Designing a nanobody against NblA

The target was the phycobilisome degradation protein NblA from Oscillatoria: MISDIIKQVLQTGYLSVTTEQKLRLMFENCSTLEELDALSDLQEAILSGQVTRDLCVNAYERGSVAVE

The starting nanobody was: QVQLQESGGGLVAAGGSLRLSCAASGNISSIRMMGWYRQAPGKERELVASILSIGFTIYADSVKGRFTISRDNAKNTVYLAMASLKPEDTAVYYCAAIRRGGGGGPVDSEEAYNYWGQGTQVTVSS

The two are predicted to dock like this:
């Protein structure tokens, strides 16, 4: 589920807006401790530059921008 | 070993706002998720909000739209901005964290959290 999606993102090196939103919704509804480890791998890959996060995804488009 | 230190609790009038902070120290590389639980007198401890370093969040239904969780990855600090506070928000608020290497189970269960702070009191007067 989440881990399969993360494996694909790690292989391609790119995290699209659509894929990130899918992961976010899956995390919000039903996540396990195993899937947290996979999400942590994704976090490390983004920080290291192995995965490029889509820069067009600003906070304002994710429903939290108005809080600023 | 991880230490969690809450701050920012206090007394606030209904309708007011308050911001809690939780700073993590120690072996922080083992932390996968941080969040807030609360326990009101006579009630079970409940999840309020949690956040991953990539910004994915979970909120309890009772706080959606009023509370915002955020994270400063450089400081390993998580914040809970509480607005439109109600007397029923009165509780001890606990910072909690999940470490890597856990087994199965839901991430929103109390049992998933390996590290707990000492708690900070939030009191909302009517």

The site was mostly helical. On the target, Leu23, Phe27, Leu33, Leu36, Leu39 and Leu42 offered hydrophobic surface, alongside polar residues such as Arg24, Asp37, Asp41 and Gln43. Numbering runs sequentially along each chain, not by an antibody scheme, and every substitution belongs to the binder. All structures and outcomes were computed, not measured.

1. We begin with p.Leu52Ala/p.Gly104Arg. In CDR2, Leu52 lay against target Phe27, Leu36 and Leu39; in CDR3, Gly104 grazed target Leu33. Incorporating the pair was predicted to boost affinity greatly, and both were kept. Ala52 retained only Phe27, Arg104 made no firm contact, and binder Ile54 reached target Leu42. A smaller residue 52 may have let CDR2 settle differently, though neither substitution was tested alone.

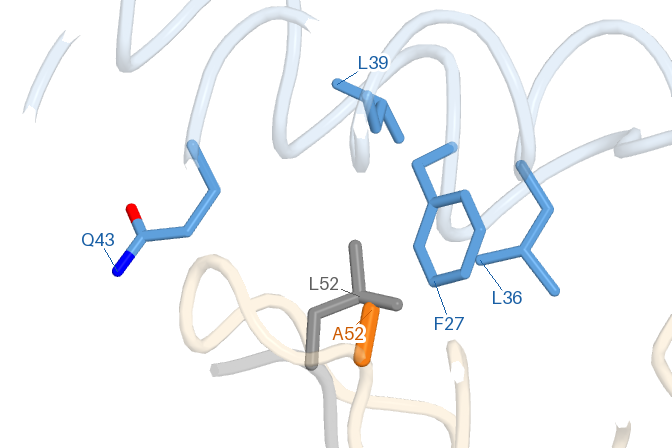
The p.Leu52Ala substitution beside target Phe27, Leu36, Leu39 and Gln43, with the old side chain gray, the new one orange and target residues blue. Throughout, dashed lines are the polar contacts of just the one model drawn; a bond that most other predictions lack is treated as absent in the text.

2. Next came p.Phe56Ile/p.Arg100Ala/p.Gly103Asn. Phe56 in CDR2 contacted target Glu20, Leu23, Arg24, Phe27 and Leu39. In CDR3, Arg100 bonded to target Asp41 and the Asp37 backbone, and Gly103 brushed target Leu33. Binding was expected to fall sharply relative to the best design so far. No reliable pose emerged; losing an aromatic ring and a salt bridge together was a plausible cause.

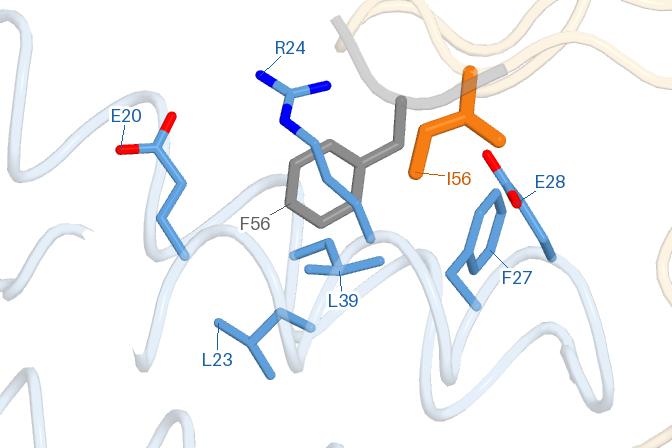
The p.Phe56Ile substitution with target Leu23, Arg24, Phe27 and Leu39.

3. In p.Ser53Gln/p.Gly103Trp/p.Gly105Leu, the original serine skimmed target Ser40 and Gln43, and both glycines skimmed target Leu33. Modeling suggested that the binder lost affinity. Gln53 hydrogen-bonded to Ser40 and both large residues covered Leu33, but binder Ile54 lost its packing on Gln43. The extra bulk may have displaced existing contacts.

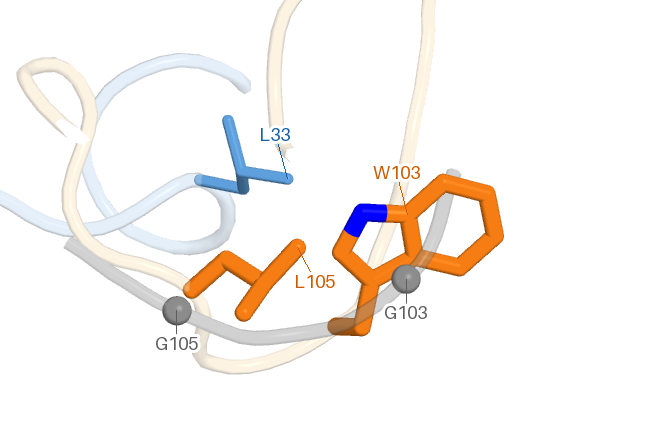
The p.Gly105Leu and p.Gly103Trp substitutions at target Leu33.

4. The mutant p.Gly105Thr/p.Asp108Thr changed two CDR3 residues: Gly105, at the edge of target Leu33, and Asp108, which had no stable contact. Predicted affinity rose, and both were carried forward. Thr105 packed against Leu33 and bonded to its backbone, while binder Gly102 and Gly103 gained backbone hydrogen bonds to target Asp37 and Glu34, respectively. Thr108 stayed unengaged. Branched threonine perhaps steadied this glycine-rich loop.

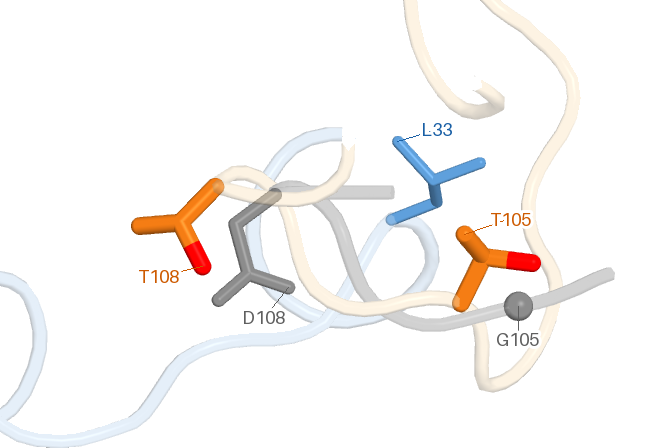
The p.Gly105Thr and p.Asp108Thr substitutions, shown with target Leu33.

5. With p.Ile54Leu/p.Ser109Asp, we replaced an isoleucine that contacted target Leu42, Gln43 and Arg53, and a serine with no lasting partner. Binding was expected to stay level, and neither was retained. Leu54 added target Leu39, and its backbone bond moved from Arg53 to Gln43. Either aliphatic side chain apparently suited this spot.

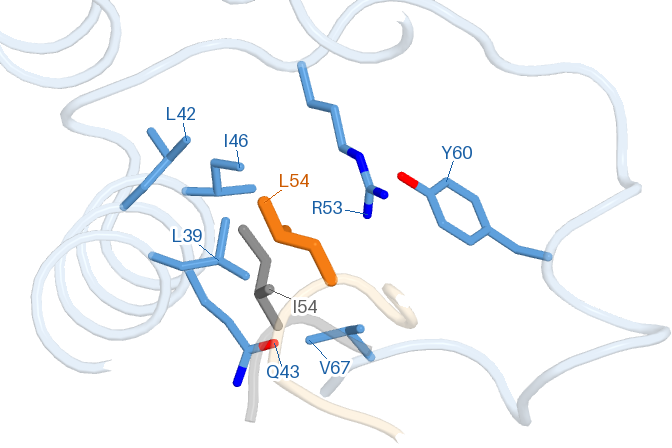
The p.Ile54Leu substitution among target Leu39, Leu42, Gln43 and Arg53.

6. Consider p.Ile51Val/p.Ile58Leu/p.Gly103Leu. In CDR2, Ile51 had no regular contact and Ile58 rested on target Phe27; Gly103 bonded to the backbone of target Glu34. Modeling suggested a large loss of affinity. Leu58 added target Glu28, but Leu103 lost the backbone bond and binder Ala52 left Phe27. The loop may have needed glycine's flexibility at 103.

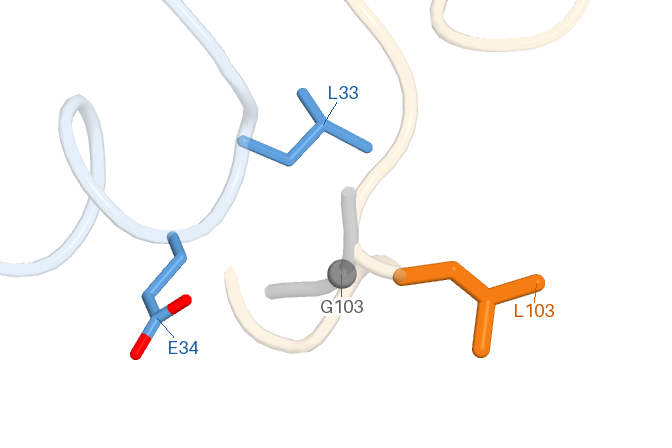
The p.Gly103Leu substitution near target Leu33 and Glu34.

7. In p.Phe56Met/p.Gly103Leu, the same glycine changed along with the ring spanning target Glu20 to Leu39. Incorporating these was predicted to reduce affinity greatly. Met56 kept the ring's partners except Glu20, and Leu103 bonded to the backbones of target Leu33 and Glu34. Lost hydrogen bonds at 103 therefore could not explain this result; flexible methionine may have packed less well than a flat ring.

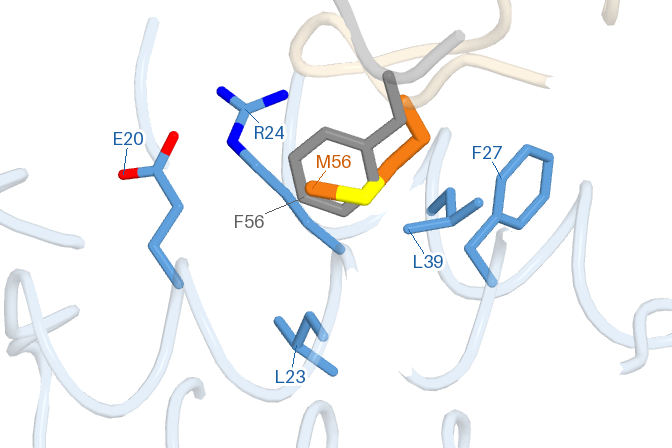
The p.Phe56Met substitution with target Glu20, Leu23, Arg24, Phe27 and Leu39.

8. Before p.Ala52Ser/p.Arg100Asn, Ala52 sat against target Phe27, while Arg100 leaned on target Asp37 and paired with Asp41. Expected binding decreased. Ser52 only brushed target Phe27 and Leu36, and Asn100 found no steady partner. A hydroxyl probably suited that hydrophobic surface poorly, and short, neutral asparagine could not replace the salt bridge.

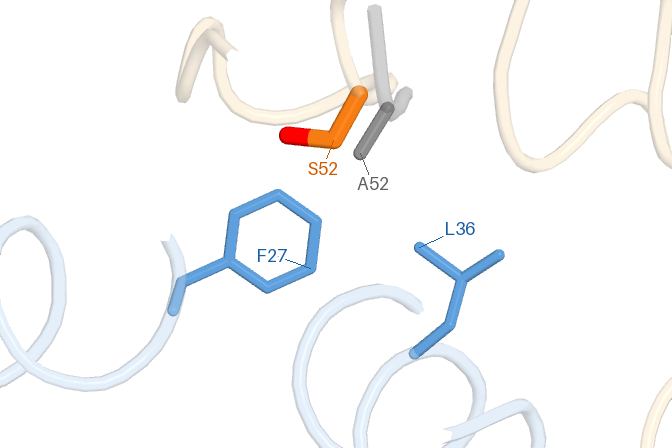
The p.Ala52Ser substitution beside target Phe27 and Leu36.

9. Three CDR2 neighbors changed in p.Ser53Ala/p.Ile54Leu/p.Gly55Asp. Ser53 had grazed target Ser40 and Gln43, Ile54 had contacted target Leu42, Gln43 and Arg53, and Gly55 had grazed target Arg24. In the model the binder gained affinity, so all three were kept. Ala53 packed against target Leu39 and Gln43, Leu54 made a backbone hydrogen bond to Gln43, and Asp55 made one to Arg24. Since Leu54 had appeared in a neutral mutant, the other two seemed likelier contributors.

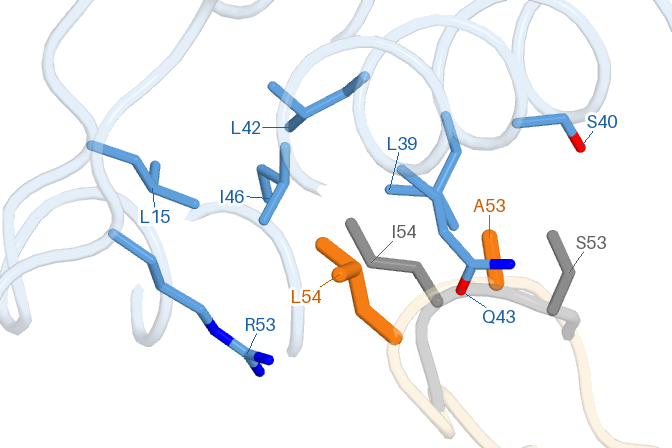
The p.Ile54Leu and p.Ser53Ala substitutions with target Leu39, Leu42, Gln43 and Arg53.

10. We turn to p.Arg32Asn/p.Ile98Leu/p.Ala112Gly. Arg32 in CDR1 touched target Leu36; in CDR3, Ile98 touched target Leu33 and Leu36, and Ala112 touched Leu33. The combination was predicted to cut affinity steeply. Asn32 gained hydrogen bonds to target Asp37 and Ser40, but Leu98 lost Leu36 and Gly112 scarcely reached Leu33. New polar bonds apparently did not repay the lost hydrophobic packing.

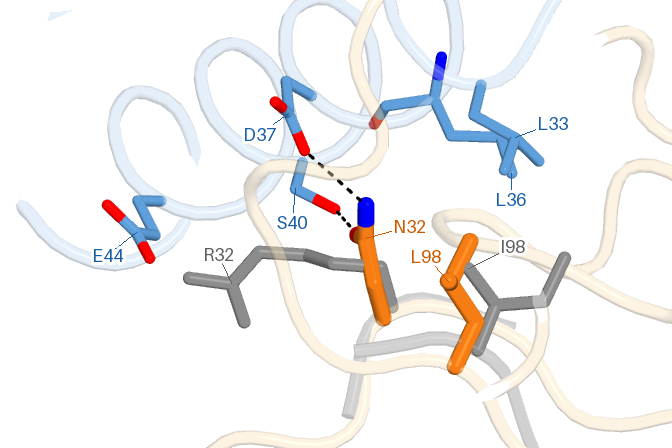
The p.Arg32Asn and p.Ile98Leu substitutions with target Leu33, Leu36, Asp37 and Ser40.

11. The mutant p.Gly101Ala/p.Gly103Gln replaced one glycine skimming target Asp37 and another bonded to the backbones of target Leu33 and Glu34. Binding was expected to drop far below the best design so far. Ala101 packed against Asp37, but Gln103 kept only the Glu34 bond, and binder Arg100 lost its salt bridge to target Asp41. Side chains here may have distorted the loop.

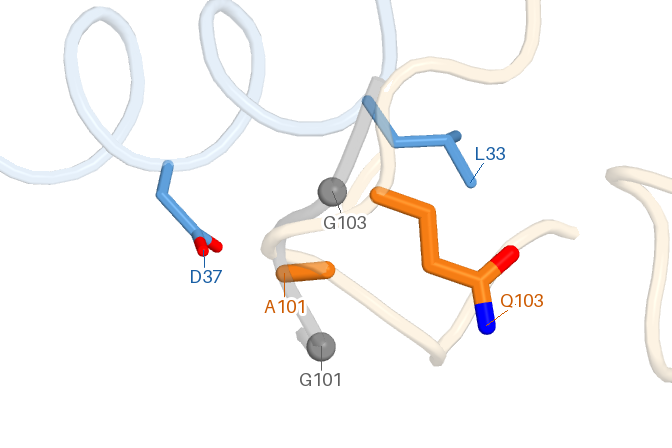
The p.Gly103Gln and p.Gly101Ala substitutions near target Leu33 and Asp37.

12. Then came p.Arg32Glu/p.Thr105Ser/p.Val107Asn. Arg32 lay on target Leu36, Thr105 held target Leu33, and Val107 covered target Ser31, Thr32, Leu33 and Leu36. Modeling suggested that affinity was roughly unchanged, and the mutant was set aside. Ser105 and Asn107 made only glancing contact, and Glu32 approached like-charged target Asp37. New bonds may have compensated: Glu32 to target Ser40, binder Arg100 to Asp37, and binder Thr108 to the Ser31 backbone.

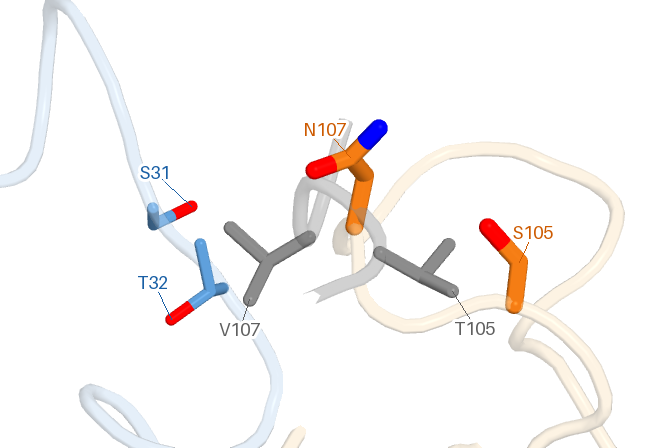
The p.Val107Asn and p.Thr105Ser substitutions near target Ser31 and Thr32, with the old binder overlaid on the new pose.

13. In p.Phe56Tyr/p.Ile58Leu/p.Val107Ile, the original Phe56 and Ile58 shared target Phe27, and Val107 lay along target Ser31 to Leu36. These conservative changes were predicted to reduce affinity. Yet Tyr56 kept all the ring's partners, Leu58 added target Glu28, and Ile107 added Phe27. The contacts did not explain the loss.

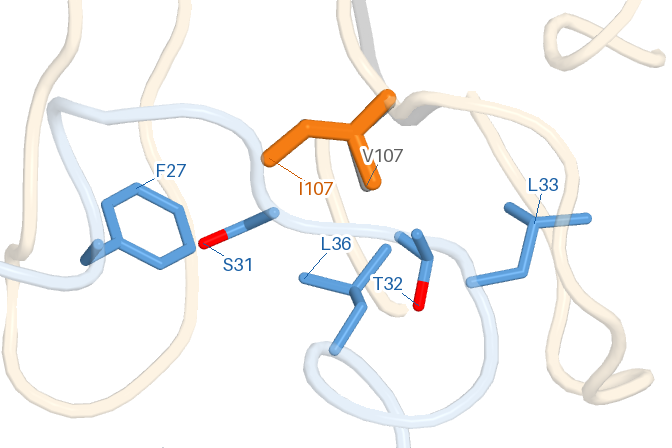
The p.Val107Ile substitution with target Phe27, Ser31, Thr32, Leu33 and Leu36.

14. With p.Leu54Phe/p.Phe56Asp/p.Ala112Pro, we altered the leucine on target Leu42, Gln43 and Arg53, the ring on target Leu23, Phe27 and Leu39, and the alanine on target Leu33. Expected binding fell drastically. The complex could not be placed with confidence. Putting a carboxylate against hydrophobic surface near target Glu20 was one likely cause.

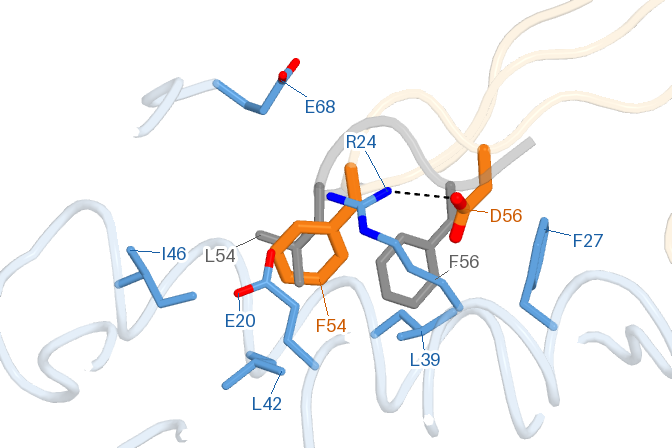
The p.Leu54Phe and p.Phe56Asp substitutions with target Glu20, Phe27, Leu39 and Leu42.

15. The pair p.Phe56Tyr/p.Arg104Lys changed that ring again, plus an arginine that only brushed target Thr32 and Glu34. Modeling suggested that the binder lost affinity. This was despite a hydrogen bond from Tyr56 to target Glu20 and a salt bridge from Lys104 to Glu34. Both tyrosine mutants had declined, so its hydroxyl may have cost more to desolvate than it returned.

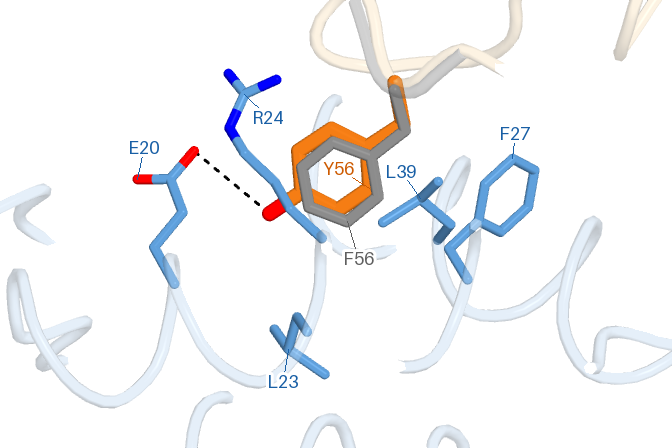
The p.Phe56Tyr substitution with target Glu20, Leu23, Arg24, Phe27 and Leu39.

16. Before p.Asp55Glu/p.Gly103Gln, Asp55 had a backbone hydrogen bond to target Arg24, and Gly103 had bonds to target Leu33 and Glu34. Incorporating the pair was predicted to lower affinity. Those bonds survived, but binder Arg100 lost target Asp41, as in the earlier Gln103 mutant. A side chain at 103 may have shifted the loop.

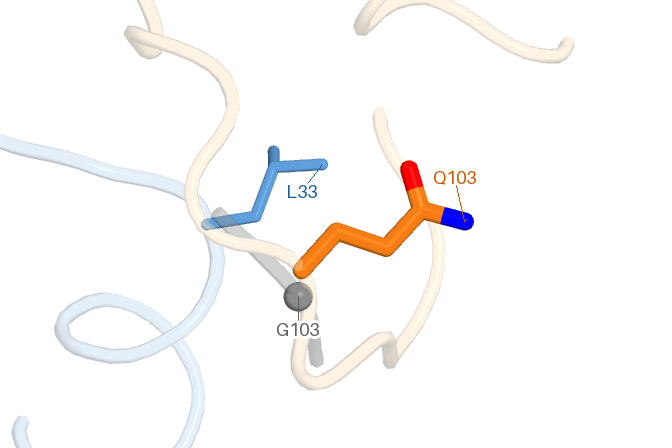
The p.Gly103Gln substitution beside target Leu33.

17. In p.Ala52Val/p.Ala53Arg, the first alanine had faced target Phe27 and the second target Leu39 and Gln43. Binding was expected to decrease sharply. Val52 gained Leu39, while Arg53 of the binder kept only Gln43. This stretch of CDR2 probably sat too close to the target for larger side chains.

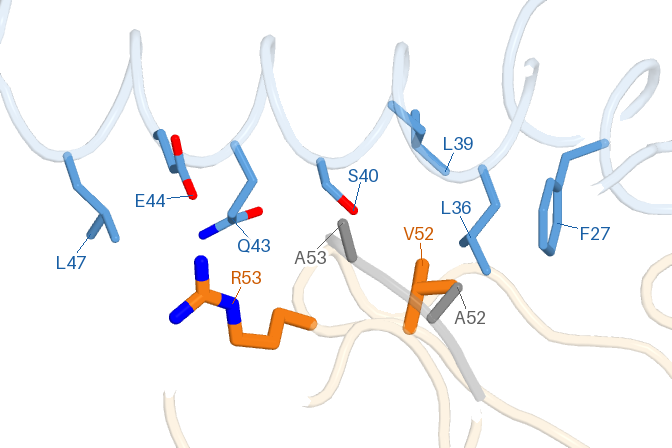
The p.Ala52Val and p.Ala53Arg substitutions with target Phe27, Leu36, Leu39 and Gln43.

18. The mutant p.Ala53Thr/p.Gly102Pro replaced the alanine on target Leu39 and Gln43, and the glycine whose backbone bonded to target Asp37. Modeled affinity fell. Thr53 lost Leu39, and Pro102 lost the Asp37 bond, consistent with proline's lack of an amide hydrogen. Binder Gly103 also lost its bond to target Leu33.

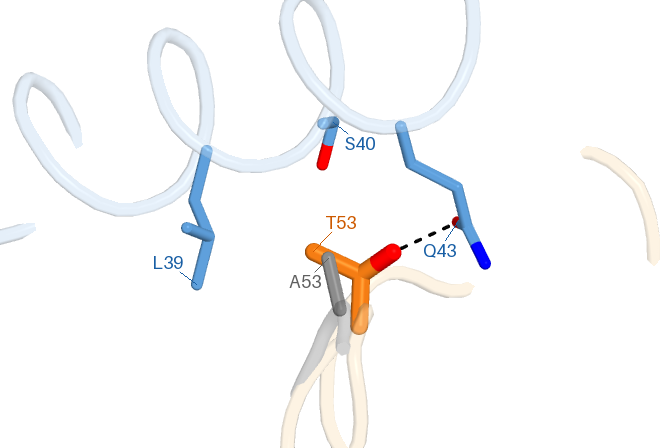
The p.Ala53Thr substitution with target Leu39, Ser40 and Gln43.

The best design overall was the ninth mutant, carrying p.Leu52Ala/p.Ser53Ala/p.Ile54Leu/p.Gly55Asp/p.Gly104Arg/p.Gly105Thr/p.Asp108Thr. It had a confidently modeled interface and was predicted to bind far better than the start: QVQLQESGGGLVAAGGSLRLSCAASGNISSIRMMGWYRQAPGKERELVASIAALDFTIYADSVKGRFTISRDNAKNTVYLAMASLKPEDTAVYYCAAIRRGGGRTPVTSEEAYNYWGQGTQVTVSS

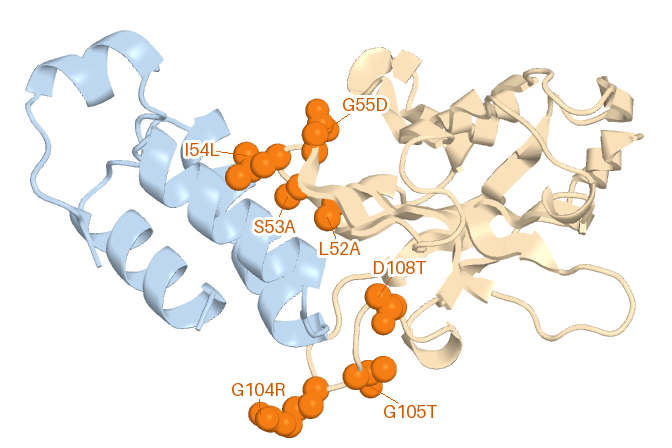
The final complex, with the target pale blue, the binder pale orange and side chains that differ from the start as orange spheres.

So what did this target want? Substitutions always came in groups, so the preferences are inferred. In CDR2, the predictions favored phenylalanine at 56 against target Leu23, Phe27 and Leu39, with isoleucine at 58 beside it. They favored alanines at 52 and 53, leucine or isoleucine at 54 against target Leu42, and aspartate at 55 near target Arg24.

In CDR3, they favored arginine at 100 for target Asp41, and glycines at 101 to 103, whose flexibility probably allowed backbone bonds to target Leu33, Glu34 and Asp37. Binder Ile98, Thr105, Val107 and Ala112 surrounded target Leu33, although one mutant changed both 105 and 107 without predicted loss. Arg104 and Thr108 arrived with gains but had no clear contact role.

The predictions argued against bulk at binder positions 52 and 53, every replacement tried for Phe56 or Gly103, and removing the charge at 100. Extra contacts alone often brought no predicted gain.